Designing a minibinder against an Actinomycetes carrier domain-containing protein

The binder covers a surface of this Actinomycetes carrier domain-containing protein made of helical segments and an adjoining loop, where leucine, isoleucine and valine side chains lie among acidic and other polar groups.

Target sequence: MSELAPGPDVRPVPEAGPVPEPDLRPRIRAALGGLLGTELDPAADALPLGGVHAGYDSLAVIDSVGEIERAFDVSIDLVDDDLRTTFASVAAIETLVRRKLADQAVLGTGF

Starting binder: SKKEKIERLKRVVNFYKRHYPVTAEKLKKYPEEFRKQLKFFKEMTMEEVEKMSEKELDELLEMGKKLFDLL

Modelled complex:
Amino acid sequence: MSELAPGPDVRPVPEAGPVPEPDLRPRIRAALGGLLGTELDPAADALPLGGVHAGYDSLAVIDSVGEIERAFDVSIDLVDDDLRTTFASVAAIETLVRRKLADQAVLGTGF
Amino acid sequence: SKKEKIERLKRVVNFYKRHYPVTAEKLKKYPEEFRKQLKFFKEMTMEEVEKMSEKELDELLEMGKKLFDLL
Repeated sequence: MSELAPGPDVRPVPEAGPVPEPDLRPRIRAALGGLLGTELDPAADALPLGGVHAGYDSLAVIDSVGEIERAFDVSIDLVDDDLRTTFASVAAIETLVRRKLADQAVLGTGF
Repeated sequence: SKKEKIERLKRVVNFYKRHYPVTAEKLKKYPEEFRKQLKFFKEMTMEEVEKMSEKELDELLEMGKKLFDLL
């Protein structure tokens, strides 16, 4: 399309932030699997990672926070985020990441 | 490997540096020695970590893990 000078705002294209990626779990599993040195079974996404993988201890949670922040370009804090809960499972991490991405879209930092 | 332990302890130190005020608040319900351990991690430099023996790295990684378990 030609550039510019479109008519007055008759075309609101709400790129109201990136559309959430529907397959966040494969990316989360890949990040955690790399840290744990194993493949994560999608059937276990709702199960506690610490109960399924012996290597998922507190040091692994610390590593995972950094990797998730980098992989998804989000910021995780401890004021309102209890890491034992929010990093307990792949499903819990997905919920956290979706919330952080939605917050970025509202605040305009992700544009 | 020792290199991997160095990198892992650096991530632990950075975690405690980044979150120090909140982590200290969470540890108020425990004996003061845990906040002293927390302060030790947050004040550690990357140069100090790089110079540690493997035995020191193992001990500090275990201490960092146990401290995290109280949060």

The binder's helix 1 reaches from target Leu59 and Asp63 to the loop around target Leu78, while helix 4 lies against target Asp57, Ser58, Leu59, Ile62 and Leu83. All structures and binding effects here come from computation, not experiment. Each variant edits the working design, the best binder so far, and is compared with it.

1. Arg18 to Ile with Asp69 to Met comes out far behind in the prediction. In helix 1, Arg18 forms a salt bridge with target Glu69 and a hydrogen bond to the backbone of target Ile76, and isoleucine can make neither. In helix 4, Met69 gives up hydrogen bonds to target Ser58 and Arg84. Either loss could be responsible.

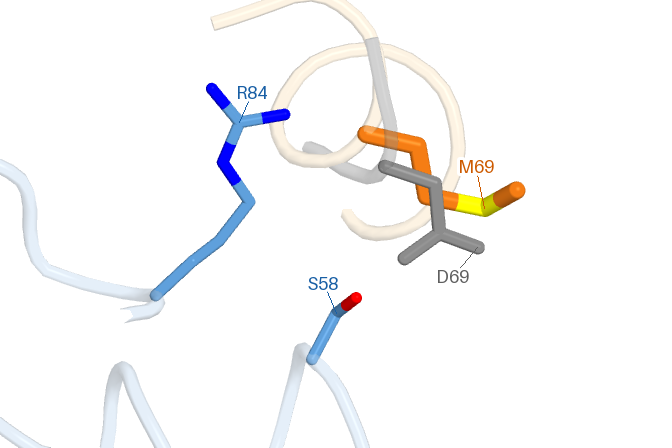
Asp69 to Met near target Ser58 and Arg84, with the old side chain gray, the new one orange and target residues blue. Only one of the repeated predictions is pictured each time, with dashes for its possible hydrogen bonds; some don't hold up in repeat predictions, and the text doesn't count them.

2. With Arg8 to Asp and Phe15 to Tyr, both in helix 1, predicted binding is greatly reduced. Arg8 pairs with target Asp63, and Phe15 rests against target Ile62 and Leu83. The variant cannot be placed reliably on the target, so charge repulsion and a poorly accommodated hydroxyl are only possible explanations.

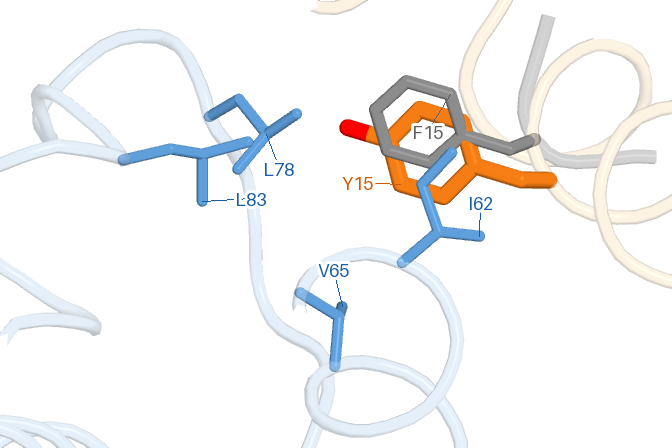
Phe15 to Tyr among target Ile62, Val65, Leu78 and Leu83.

3. Arg11 to Tyr, Arg18 to Tyr and Asp69 to Glu have a negative predicted effect. Tyr11 hydrogen-bonds to target Glu67 and Arg70, Tyr18 to target Ser75, and the binder's Glu69 still reaches target Ser58. The new bonds apparently fail to offset the lost salt bridges to target Asp63 and Glu69 and the lost bonds to target Ile76 and Arg84.

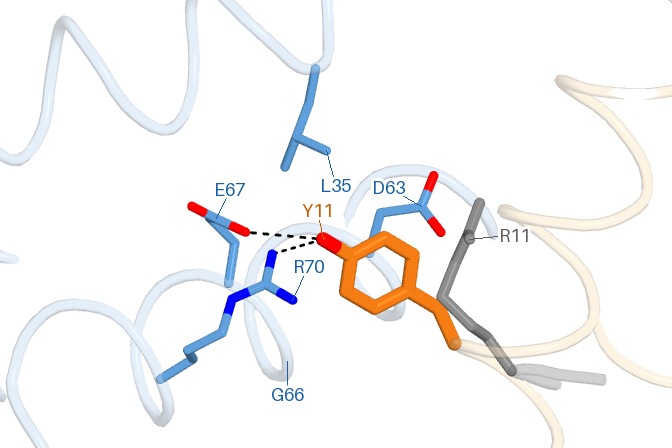
Arg11 to Tyr with target Leu35, Asp63, Gly66, Glu67 and Arg70.

4. Combining Arg8 to Glu, Asp69 to Gly and Leu70 to Phe reduces predicted binding. Glu8 puts a negative charge beside target Asp63, and Gly69 loses the aspartate's hydrogen bonds. These changes may outweigh the broad new packing of Phe70 against target residues including Val61 and Leu83.

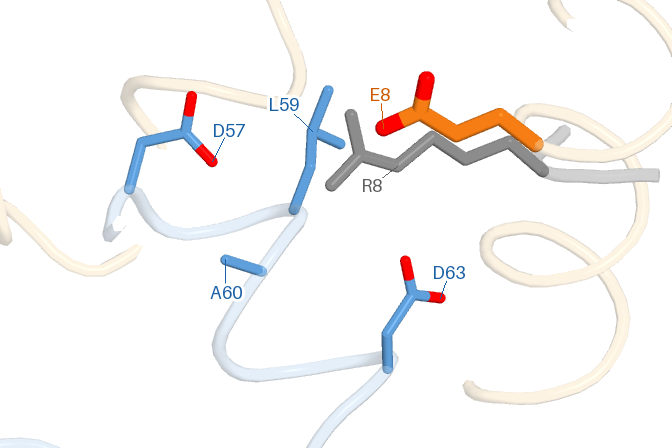
Arg8 to Glu near target Asp57, Leu59, Ala60 and Asp63.

5. Val12 to Ile falls far behind in the prediction. This helix 1 valine only grazes target Leu59 and Ile62. Isoleucine settles against the latter, while binder Leu61 loses contact with target Leu59, suggesting that the extra carbon disturbs nearby packing.

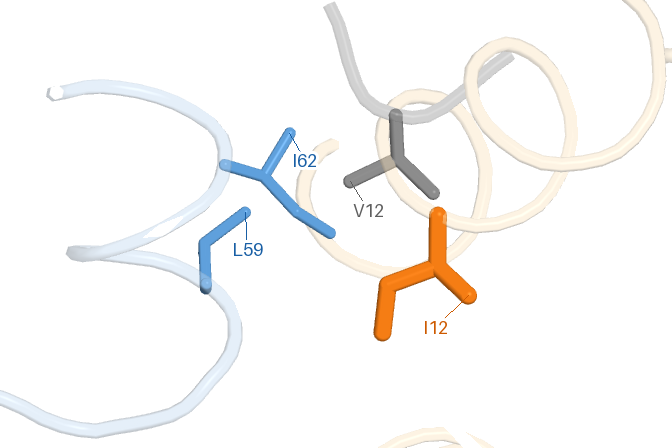
Val12 to Ile beside target Leu59 and Ile62.

6. For Phe68 to Trp in helix 4, the predicted effect is strongly negative. Both rings contact target Ser58, Val61, Ile62 and Leu83, so the contacts do not explain the drop. The larger indole may fit the space poorly.

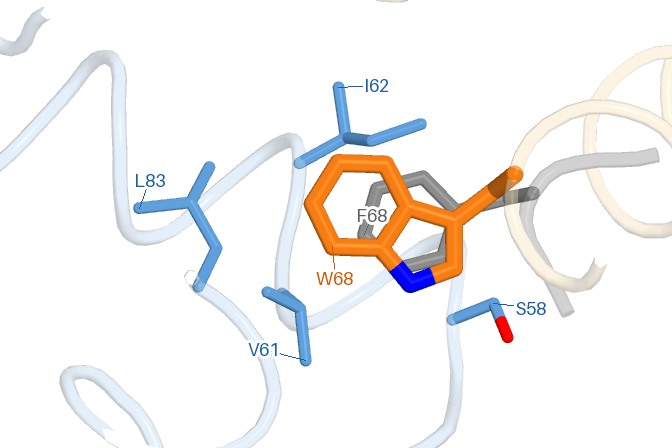
Phe68 to Trp among target Ser58, Val61, Ile62 and Leu83.

7. With His19 to Asn, Ala24 to Leu and Lys26 to Arg, all in helix 1, predicted binding is improved. His19 and Lys26 simply lean on target Leu78, whereas Asn19 and Arg26 both hydrogen-bond to its backbone. Binder Arg18 also gains a bond to target Ser75, and Leu24 has no steady target contact. Bonding to the loop plausibly helps, though no edit is isolated. All three enter the working design.

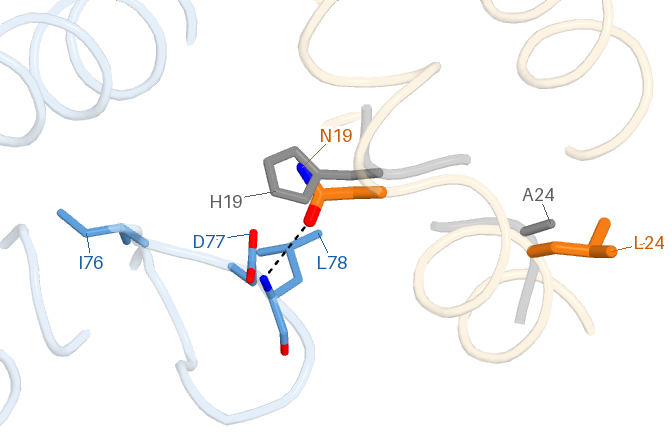
His19 to Asn and Ala24 to Leu, with target Ile76, Asp77 and Leu78.

8. Arg18 to Lys comes out ahead in the prediction and is carried forward. Lysine keeps the salt bridge to target Glu69 and the hydrogen bonds to target Ser75 and Ile76, but lies against target Asp77 without arginine's salt bridge there. Binder Arg11 gains packing against target Asp63. The contacts offer no clear reason, though the smaller charged group may fit the loop better.

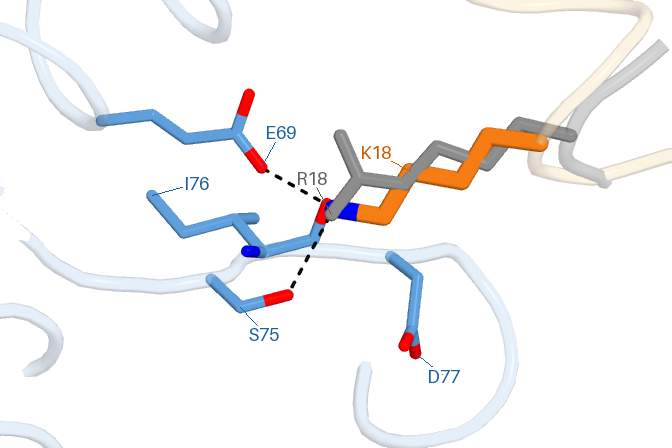
Arg18 to Lys with target Glu69, Ser75, Ile76 and Asp77.

9. Asn19 to His, Thr23 to Val and Arg26 to Met leave predicted binding essentially unchanged, and are not kept. The hydrogen bonds to target Leu78 disappear, as do those from binder Lys18 to the loop, while position 23 remains peripheral. The contacts do not explain this tolerance, which warns against treating those bonds as essential.

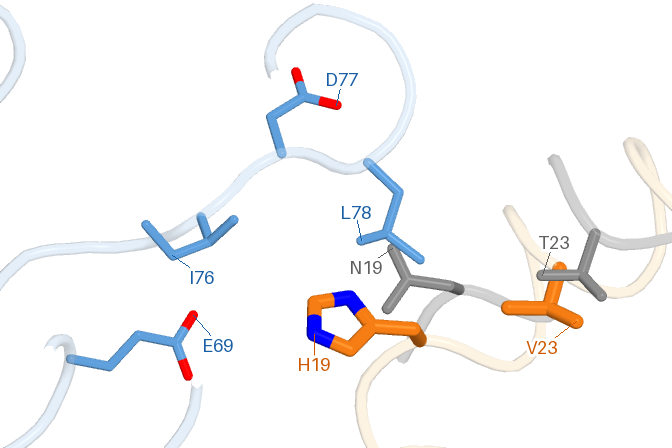
Asn19 to His and Thr23 to Val near target Glu69, Ile76, Asp77 and Leu78.

10. Phe68 to Lys with Leu71 to Val comes out about level in the prediction, so the working design stays. Lys68 still touches target Ser58 and Ile62, presumably through its hydrocarbon stem, but loses target Val61 and Leu83. The backbone of the terminal Val71 gains a hydrogen bond to target Arg84, which may compensate.

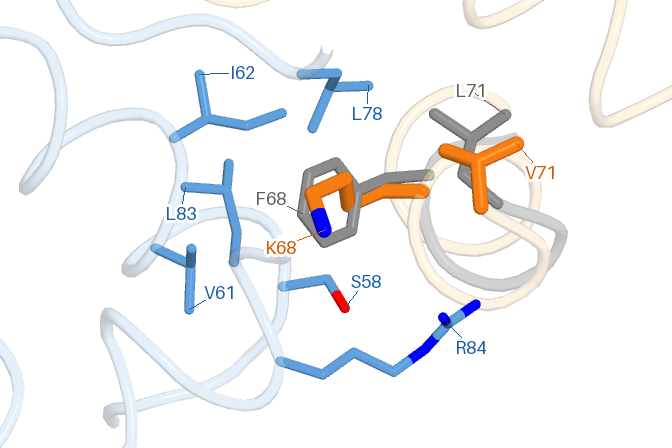
Phe68 to Lys and Leu71 to Val with target Ser58, Ile62, Leu83 and Arg84.

11. Met52 to Ala has a roughly neutral predicted effect and is not adopted. Neither side chain makes lasting contact with the target from this binder loop, which probably explains the indifference.

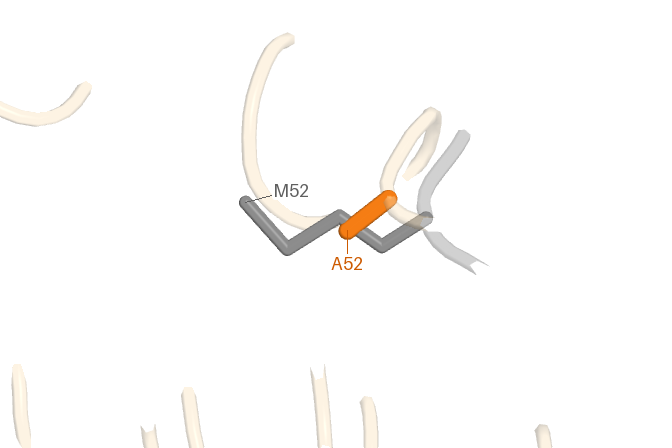
Met52 to Ala, with no target residue close enough to draw.

12. Arg11 to Asn with Asn14 to Arg has a positive predicted effect, and both helix 1 edits join the working design. Asn11 replaces the salt bridge to target Asp63 with a hydrogen bond. Position 14, previously without a steady contact, now brings a positive charge near target Arg70. Both changes look unfavorable electrostatically, so the contacts leave the gain unexplained.

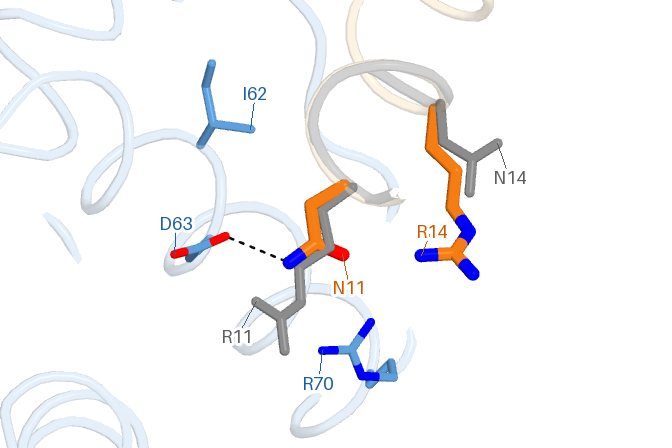
Arg11 to Asn and Asn14 to Arg near target Ile62, Asp63 and Arg70.

13. Lys18 to Arg, Asn19 to His and Arg26 to Lys come out behind in the prediction. These starting residues keep the salt bridge to target Glu69 but lose the hydrogen bonds to target Ser75, Ile76 and Leu78. The outcome agrees with variants 7 and 8, and the neutral variant 9 suggests that position 18 may account for much of it.

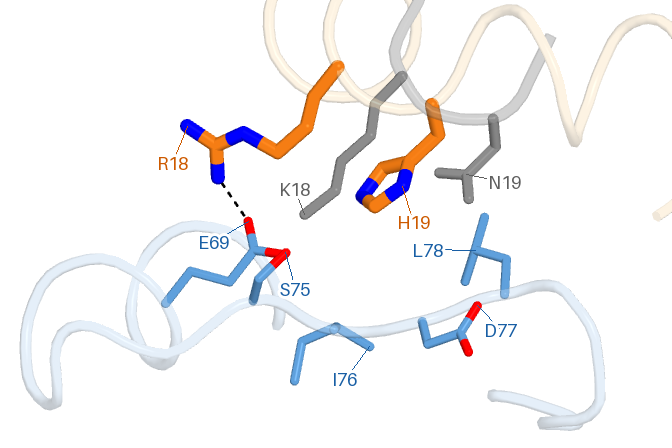
Lys18 to Arg and Asn19 to His with target Glu69 and Ser75 through Leu78.

14. After Leu61 to Lys in helix 4, predicted binding is reduced. Lysine still contacts target Leu59, but binder Arg8 no longer does. A flexible, charged chain is probably a poorer partner for that hydrophobic residue than leucine.

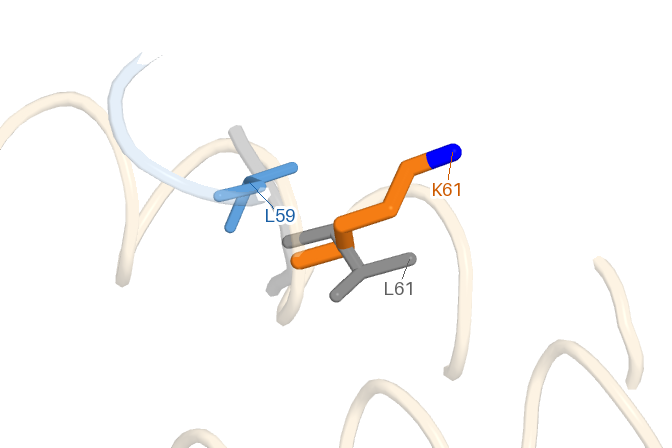
Leu61 to Lys beside target Leu59.

15. The predicted effect of Val22 to Leu with Asp69 to Tyr is negative. In helix 1, Leu22 covers target Leu78 and Val79 as valine does. Tyr69 keeps its backbone bond to target Arg84 but loses the hydrogen bond to target Ser58. That loss or the added bulk could be the cause.

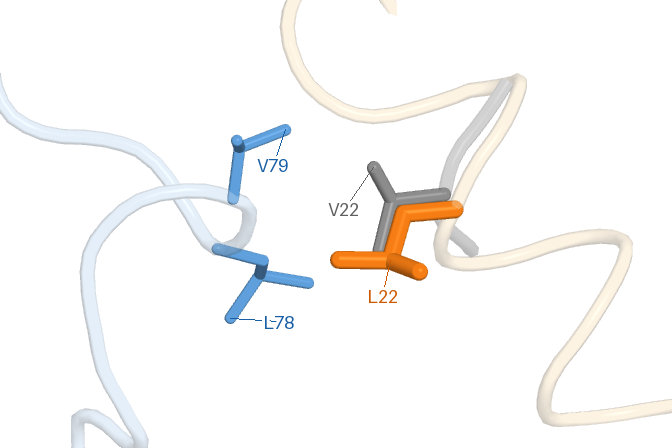
Val22 to Leu beside target Leu78 and Val79.

16. Asn11 to Ile and Arg26 to Met sharply reduce predicted binding. Ile11 trades the hydrogen bond to target Asp63 for contact with target Ile62, and Met26 lets go of target Leu78. Since variant 9 tolerates Met26, position 11 is the likelier cause, although the accompanying edits differ.

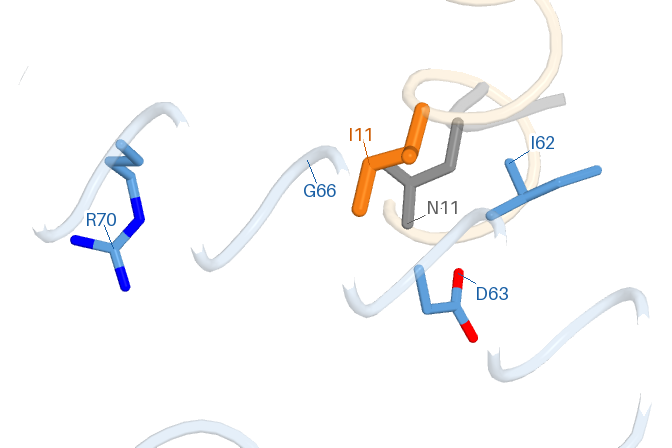
Asn11 to Ile with target Ile62, Asp63, Gly66 and Arg70.

17. Leu71 to Trp ends up behind in the prediction. In the working design, the Leu71 backbone now bonds to target Arg84. Tryptophan keeps that bond and adds contact with target Leu78, but binder Arg26 loses its bond there and sits near the like-charged target Arg84. The large ring may displace it.

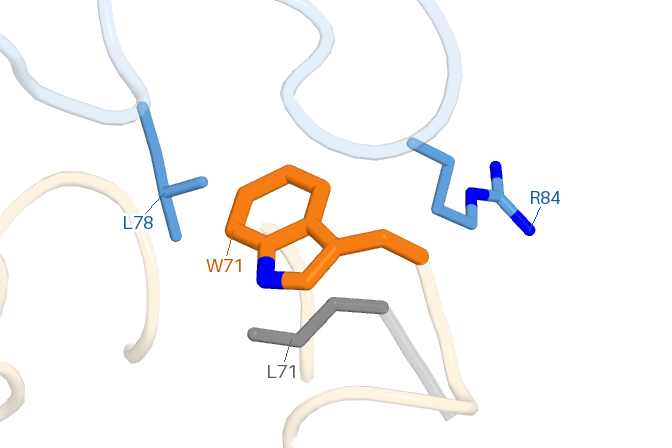
Leu71 to Trp near target Leu78 and Arg84.

The best design overall is variant 12, which comes out far ahead of the start in the prediction and has a confidently modelled interface. It carries Arg11 to Asn, Asn14 to Arg, Arg18 to Lys, His19 to Asn, Ala24 to Leu and Lys26 to Arg.

Final binder: SKKEKIERLKNVVRFYKKNYPVTLERLKKYPEEFRKQLKFFKEMTMEEVEKMSEKELDELLEMGKKLFDLL

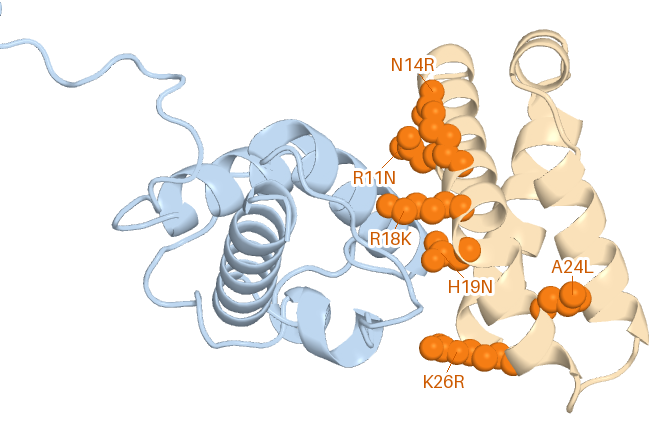
The final complex, with the target pale blue, the binder pale orange and side chains that differ from the start as orange spheres.

The predictions favor closely fitted hydrophobic side chains at the center: binder Val12, Phe15 and Phe68 around target Ile62, binder Leu61 on target Leu59, and binder Val22 on target Leu78 and Val79. Avoid extra bulk at binder positions 12, 68 and 71, and lysine at 61. Position 68 need not be aromatic, at least alongside Val71.

Around that center, the predictions favor polar partners: binder Arg8 and Asn11 for target Asp63, and binder Asp69 for target Ser58. Binder Lys65 pairs with target Asp57 but is untested. Binder Lys18, linking target Glu69 to the loop, is the only gain traced to a single edit, while binder Asn19 and Arg26 reach the loop backbone as part of a favored combination. Variants with an acid at binder position 8, or isoleucine or tyrosine at 11 or 18, all fall behind in the prediction, so these are best avoided, although each appears only alongside other edits.